# Tuning a minibinder against shikimate kinase

The binder covers a mostly helical surface of shikimate kinase from Bacilli, where hydrophobic side chains lie among charged ones and short loops. All structures and binding outcomes here come from computation rather than measurement.

Target: MHDKNIVLIGFMGTGKTSVGKKLAARLNREFVDIDEVIEKEFGMPPTEIFKTYGEKTFRQKEKEVIERYCQHSGKVLSLGGGAFLQEEVKKITLEKCFVIFLDISWEIWKERIPRLISTRPVLQGKTLEETEELFRFRQTIYNDYHLKIDTDRKSVDEVTEEIVQKIQL

Starting binder, 74 residues: MTLDELYEKGKELYDSGDEDAYDQLFLAARKGGFSKSAAELLAKALQKIASGEASFEEFDENWEFVKEKILAAQ

Co-folded model of the target and the binder:
């Protein structure tokens, strides 16, 4: 694992970006948010890519960007919540990088729903029971990783230091 | 809803550019009375088309086999 890219995966609202930035600073590495790279290179945000060109176009670009970054080392990469829907992305990141899953319990995640709902149409108009089913369904795509970090009731700094300690082993 | 109806709904969701089509198809299958396992298999099968890992033409040719697997998980 010498100088391999660290890849953060996890569902929305788990703090991938915040943890990723702190971890990159702590390790003296560059932080890269893959969705931001896609937006910059495509010239529009992911939501607009989906609406204008469709999911296949977005997923193809997503895969191409991730594959390019996996040819290098020494970075911390944050993947979009749906990137592990693509088996090819899952395969290359597990082979070339060190994949960390940021896990969260339903009990903690549901407290975050109010701040997520305005930007996530899929959460709008759902009962709490439907939202819990969705949460648990989404956990099934994060089933492959090298390290899982339970983030419940931990600060960004606490999660970051736990990662640092565990990757030294 | 039948599996054939859910398949057509999935195609419509993905064609509309809905970034949450994967999630919505799962929930639609659950509302249609399918088990969590069957709903997961359906959503994951259609995601392969959506990502470009398979084509609708190839999937249409195999849809009867896919239905059998989904029903076995029911």
């Amino acid at each position: 694992m010498h100088d391999k890219n660290i890849v953060l995966i996890g569902f929305m609202g788990t703090g991938k970006t915040s943890v990723g930035k702190k971890l990159a600073a702590r390790l003296n590495r560059e932080f890269v948010d893959i969705d931001e790279v896609i937006e910059k290179e495509f010239g529009m945000p992911p939501t607009e890519i989906f609406k204008t060109y469709g999911e296949k176009t977005f997923r193809q670009k997503e895969k191409e960007v991730i594959e390019r970054y996996c040819q290098h080392s020494g970075k911390v990469l944050s993947l979009g919540g749906g990137a592990f829907l693509q088996e090819e992305v899952k395969k290359i990141t597990l082979e070339k990088c060190f994949v960390i899953f940021l896990d969260i319990s339903w009990e903690i995640w549901k407290e975050r729903i109010p701040r997520l709902i305005s930007t996530r149409p899929v959460l709008q108009g759902k009962t709490l029971e439907e939202t819990e089913e969705l949460f648990r369904f989404r956990q099934t795509i994060y089933n492959d990783y090298h390290l899982k970090i339970d983030t419940d009731r931990k600060s960004v700094d606490e999660v970051t230091e736990e990662i640092v300690q565990k990757i030294q082993l | 809803m039948t599996l054939d109806e859910l398949y057509e709904k999935g195609k419509e969701l993905y064609d509309s550019g809905d970034e949450d089509a994967y999630d919505q198809l799962f929930l639609a299958a659950r509302k249609g009375g399918f088990s969590k396992s069957a709903a997961e298999l359906l959503a994951k099968a259609l995601q392969k088309i959506a990502s470009g890992e398979a084509s609708f033409e190839e999937f249409d040719e195999n849809w009867e086999f896919v239905k059998e697997k989904i029903l076995a998980a029911q």

Each trial applies one or more mutations to the best binder so far, the incumbent, and is judged against it.

## The patch around target F137

Does K36→F, in binder helix 3, leave predicted binding unchanged?

Result: No, it rises sharply. The lysine only grazes target E133, whereas phenylalanine rests against target R136 and F137. The ring probably buries surface that the lysine leaves exposed. This variant becomes the incumbent.

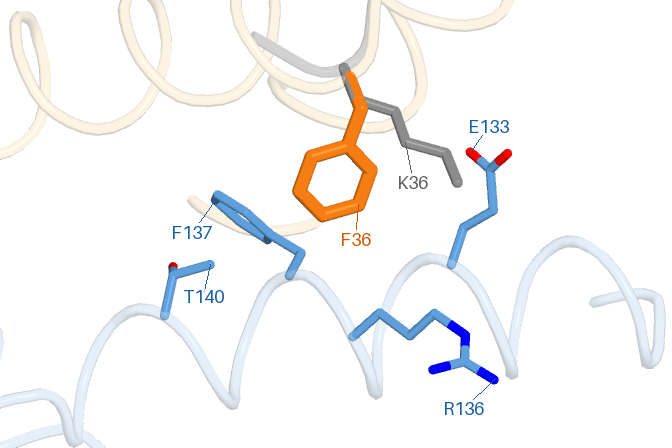
K36→F near target R136 and F137, with the old side chain gray, the new one orange and target residues blue. Only one of the repeated predictions is pictured each time, with dashes for its possible hydrogen bonds; the text follows the consensus of the predictions, so the two can differ.

In which direction does predicted binding move with L27→V, in helix 2?

Result: Steeply downward. Leucine lies against target K126, E130 and L134, while valine merely brushes K126 and L134. Binder Y22 gains contact with target I141, but valine seems too short for its own site. L27 stays.

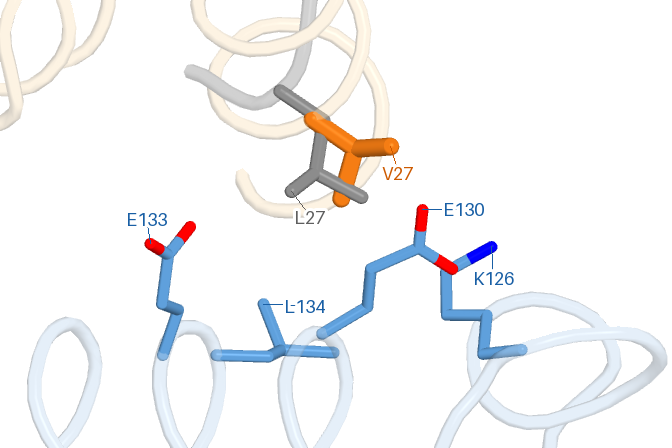
L27→V with target K126, E130 and L134.

Is D23→N, also in helix 2, predicted to bind worse than the incumbent?

Result: Yes, worse. Both side chains touch target V122 and L134, but only aspartate forms a salt bridge with target R138. Since the two are similar in shape, the lost charge is the likely cause. D23 stays.

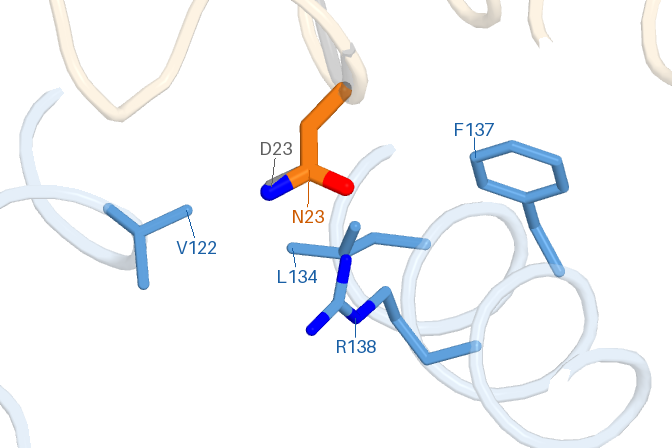
D23→N with target V122, L134 and R138.

## The end of helix 3

True or false: A50→H, in helix 3, is expected to favor binding.

Result: False; predicted binding is essentially unaffected. The backbone hydrogen bond to target K56 survives, as it needs no particular side chain. Target E55 loses contact with this position and with binder Y14, apparently at little cost. The incumbent keeps A50.

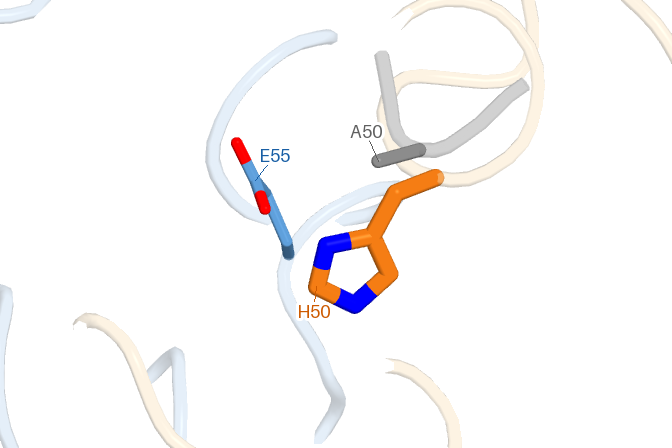
A50→H beside target E55.

True or false: S51→N, one position along, changes predicted binding very little.

Result: False; it improves. Serine leans on target R59, whereas asparagine hydrogen-bonds to the backbone of target L85 and touches Q86. Its extra reach may give a better fit. N51 joins the incumbent.

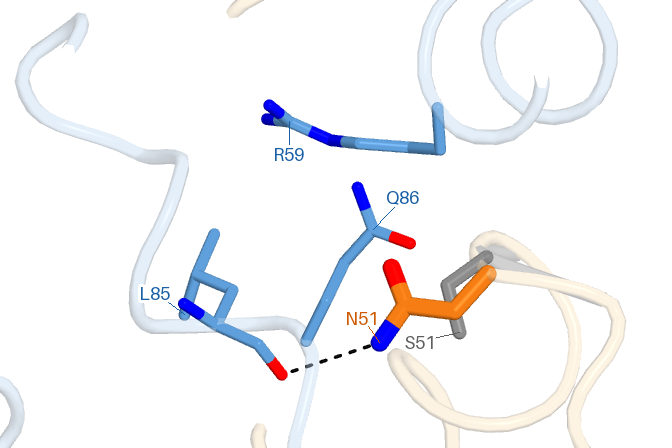
S51→N with target R59, L85 and Q86.

## The face of helix 2

Does F26→V + R30→Y + N51→S, spanning helices 2 and 3, leave predicted binding unchanged?

Result: No, it falls sharply, and the variant cannot be placed reliably on the target. In the incumbent, F26 covers target E133 and F137, R30 pairs with E133, and N51 bonds to target L85. All three are replaced together, so their separate costs are unknown. The set is discarded.

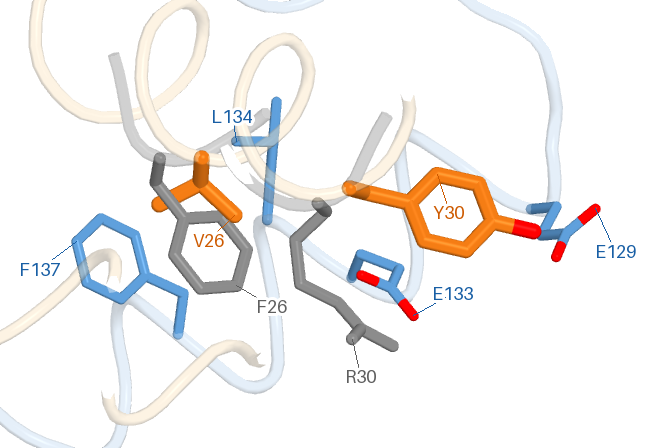
R30→Y and F26→V, laid onto the earlier design's pose, near target E133, L134 and F137.

Which way does predicted binding move with Y22→M, in helix 2?

Result: Upward. Methionine keeps tyrosine's contacts with target L85 and F137 and trades I141 for R138, while binder K44 gains contact with F137. A flexible nonpolar chain may settle here more easily than a rigid ring. M22 is carried forward.

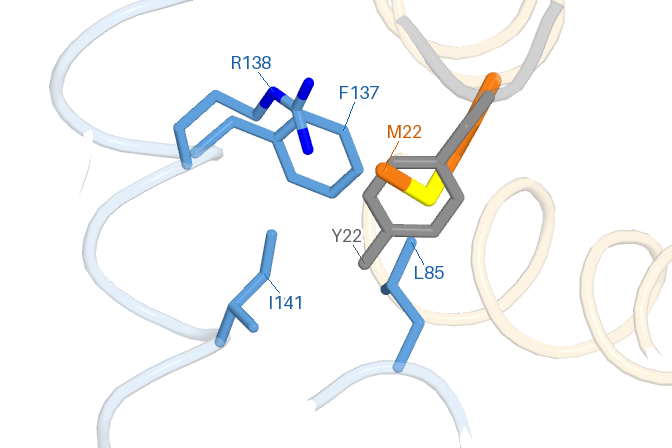
Y22→M among target L85, F137, R138 and I141.

Is the helix 2 variant L27→Q a worse binder in the model?

Result: Yes. Glutamine hydrogen-bonds to target K126 but gives up leucine's packing against K126, E130 and L134, though binder F36 gains contact with target E133. Together with the valine trial, this suggests that the site wants both reach and nonpolar bulk. L27 remains.

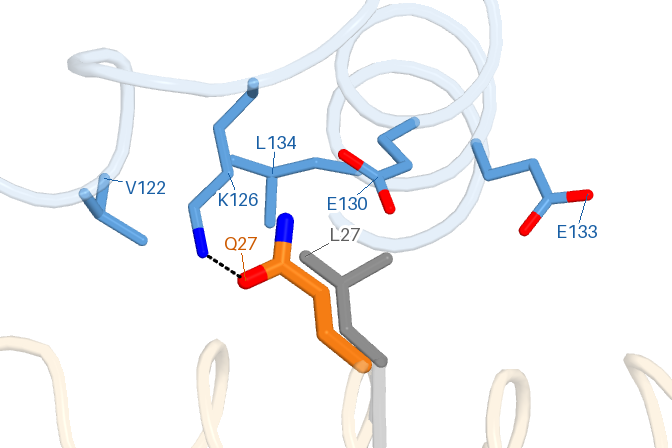
L27→Q with target K126, E130 and L134.

True or false: M22→A, in the same helix, would favor binding in the model.

Result: False; it is predicted to disfavor binding strongly. Alanine keeps only target F137, losing L85 and R138, and probably leaves a cavity. Nearby contacts rearrange too: binder E19 moves from target F50 to V122 and K126, and binder L27 loses target L134. M22 is kept.

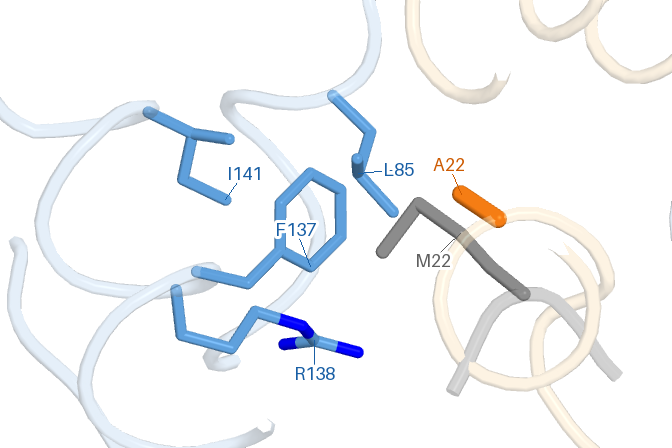
M22→A with target L85, F137 and R138.

## The loop before helix 2, and helix 3

True or false: E19→H, in the binder loop, changes predicted binding very little.

Result: False; it deteriorates. Both residues rest on target F50, and the only contact lost is between binder M22 and target R138. That offers no clear explanation. The incumbent retains E19.

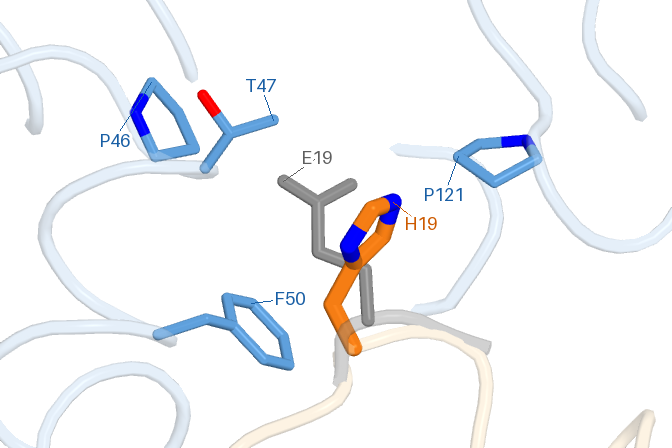
E19→H near target F50 and P121.

Does G17→Y + M22→Y + Q47→K, in the loop, helix 2 and helix 3 respectively, leave predicted binding unchanged?

Result: No, it drops a long way. Glycine scarcely meets the target, while Y17 reaches its T52, Y53 and G54. Y22 touches the same residues as methionine. K47 replaces a hydrogen bond to target E55 with a salt bridge, but sits near the positive target R59. Binder K44 loses target F137, and binder N51 loses its backbone bond. Repulsion and the returning tyrosine may both contribute, though neither is isolated here. None is kept.

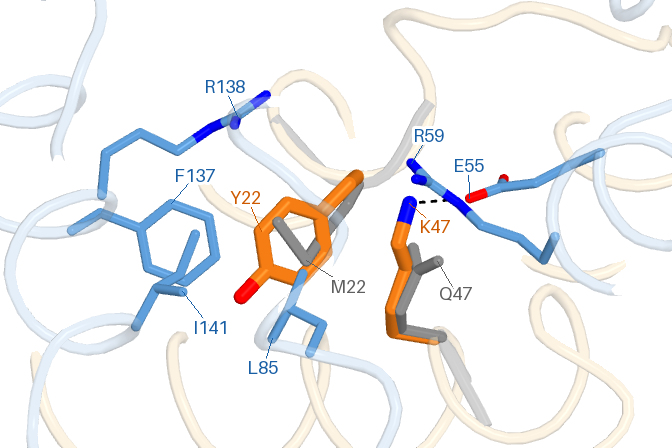
M22→Y and Q47→K with target E55, R59, L85 and F137.

In which direction does modelled binding move with N51→V, in helix 3?

Result: Nowhere; it stays about flat. Valine leaves target L85 and Q86 to lie against E55 and K56, and binder M22, A50 and E53 each lose a contact. Asparagine's hydrogen bond thus appears replaceable by packing. The incumbent keeps N51.

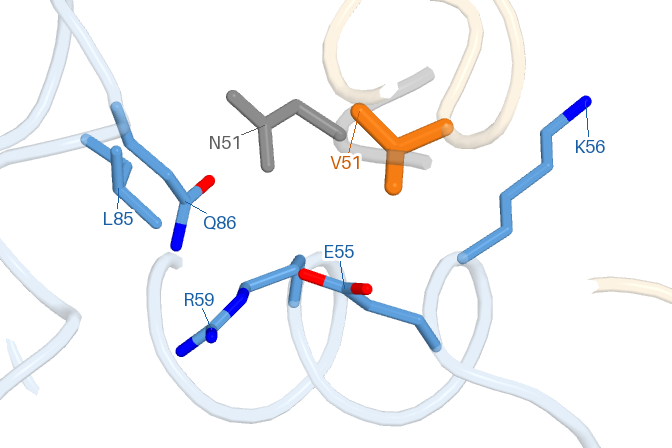
N51→V with target E55, K56, L85 and Q86.

Is the loop variant D20→Q predicted to bind worse than the incumbent?

Result: Yes, it is. Both side chains touch target V122, so the contacts do not explain the decline. The charge might matter, since D20 pairs with target R120 in the starting model. D20 stays.

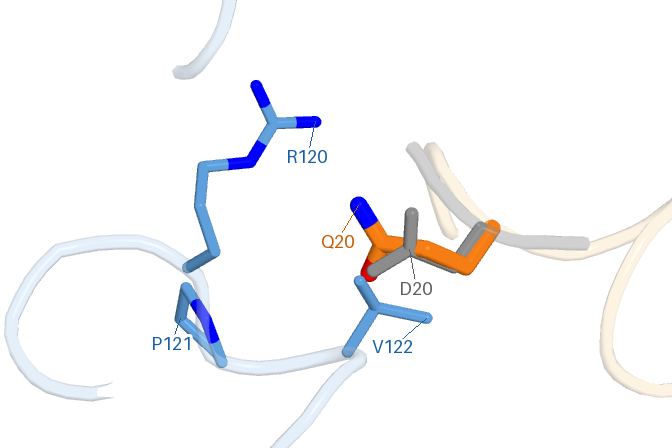
D20→Q near target R120, P121 and V122.

True or false: E40→F, in helix 3, is expected to favor binding.

Result: False; predicted binding weakens. The ring touches target F137 and T140, just as glutamate does. However, binder K44 loses F137 and its hydrogen bond to the T140 backbone, and binder M22 loses target R138. The added bulk may crowd its neighbors, and E40 is retained.

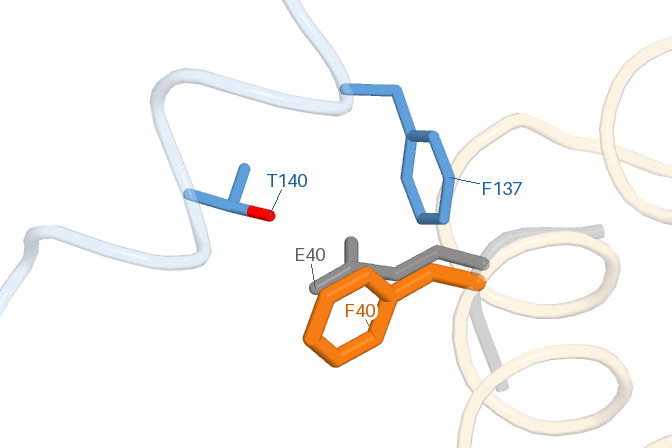
E40→F with target F137 and T140.

True or false: E19→L + K44→T + A50→Y, in the loop and helix 3, changes predicted binding very little.

Result: False; it deteriorates greatly. Position 19 shifts from target F50 to P121. The shorter T44 still touches target F137 but loses lysine's hydrogen bonds to T140, and Y50 only skims target E55 and K56, without alanine's backbone bond. Binder D20 gains salt bridges, while binder Q47 and E53 lose hydrogen bonds. No single mutation can be blamed, and all are dropped.

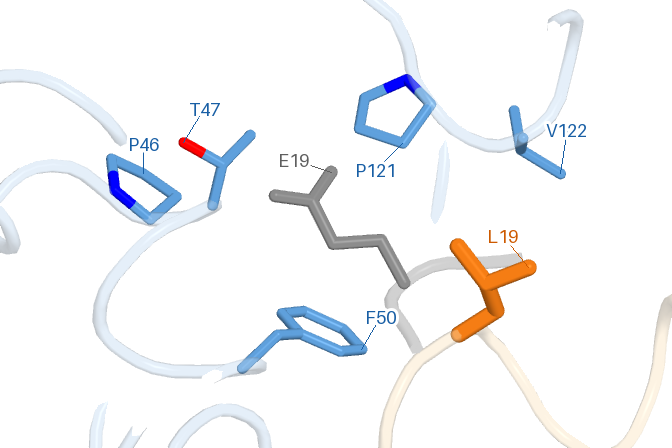
E19→L near target F50, P121 and V122.

Does G17→H + E19→P + I49→V, in the loop and helix 3, leave predicted binding unchanged?

Result: No, it goes up. Where glycine hardly makes contact, H17 hydrogen-bonds to the backbone of target K51 and lies against K51, Y53 and G54. P19 keeps the contact with target F50 and may stiffen the loop. Position 49 only grazes target K56, before and after. The credit belongs to the set, which enters the incumbent.

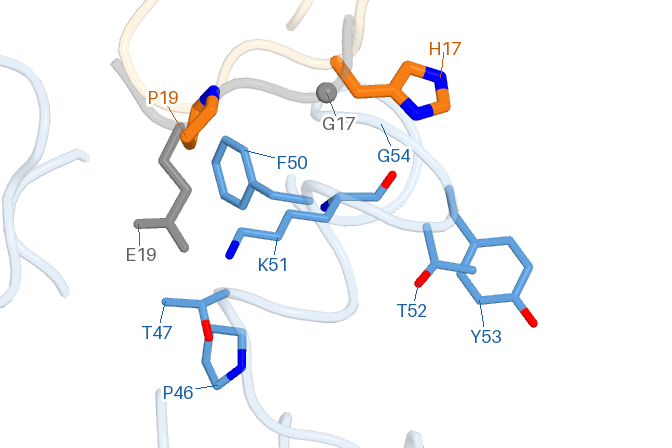
G17→H and E19→P with target F50, K51, Y53 and G54.

## What the target wants

The best design overall carries G17→H + E19→P + Y22→M + K36→F + I49→V + S51→N. It is predicted to bind far better than the start, with a confidently modelled interface.

Final binder: MTLDELYEKGKELYDSHDPDAMDQLFLAARKGGFSFSAAELLAKALQKVANGEASFEEFDENWEFVKEKILAAQ

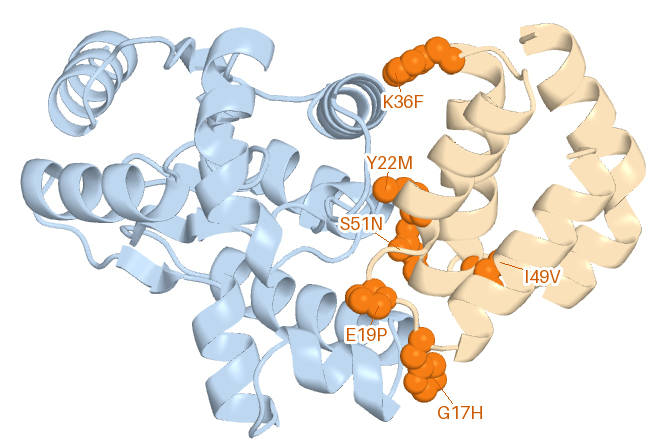
The whole final complex, with the target pale blue, the binder pale orange and side chains that differ from the start as orange spheres.

The predictions favor a well-fitted cover over target F137, supplied by binder M22, F26, F36, E40, A43 and K44. An aromatic ring suits position 36, a long, flexible nonpolar chain suits 22, and leucine suits 27, against target L134. They also favor aspartate at 23, opposite target R138, and at 20.

At the edges, binder position 51 accepts asparagine or valine, and 50 tolerates histidine. Binder H17 and P19 are favored as part of a set with V49. Binder F26, R30, K44 and Q47 hold contacts worth preserving, although none is tested alone.

The predictions argue against shrinking binder positions 22 or 27, making 27 polar, swapping either aspartate for an amide, or placing histidine at 19 or phenylalanine at 40.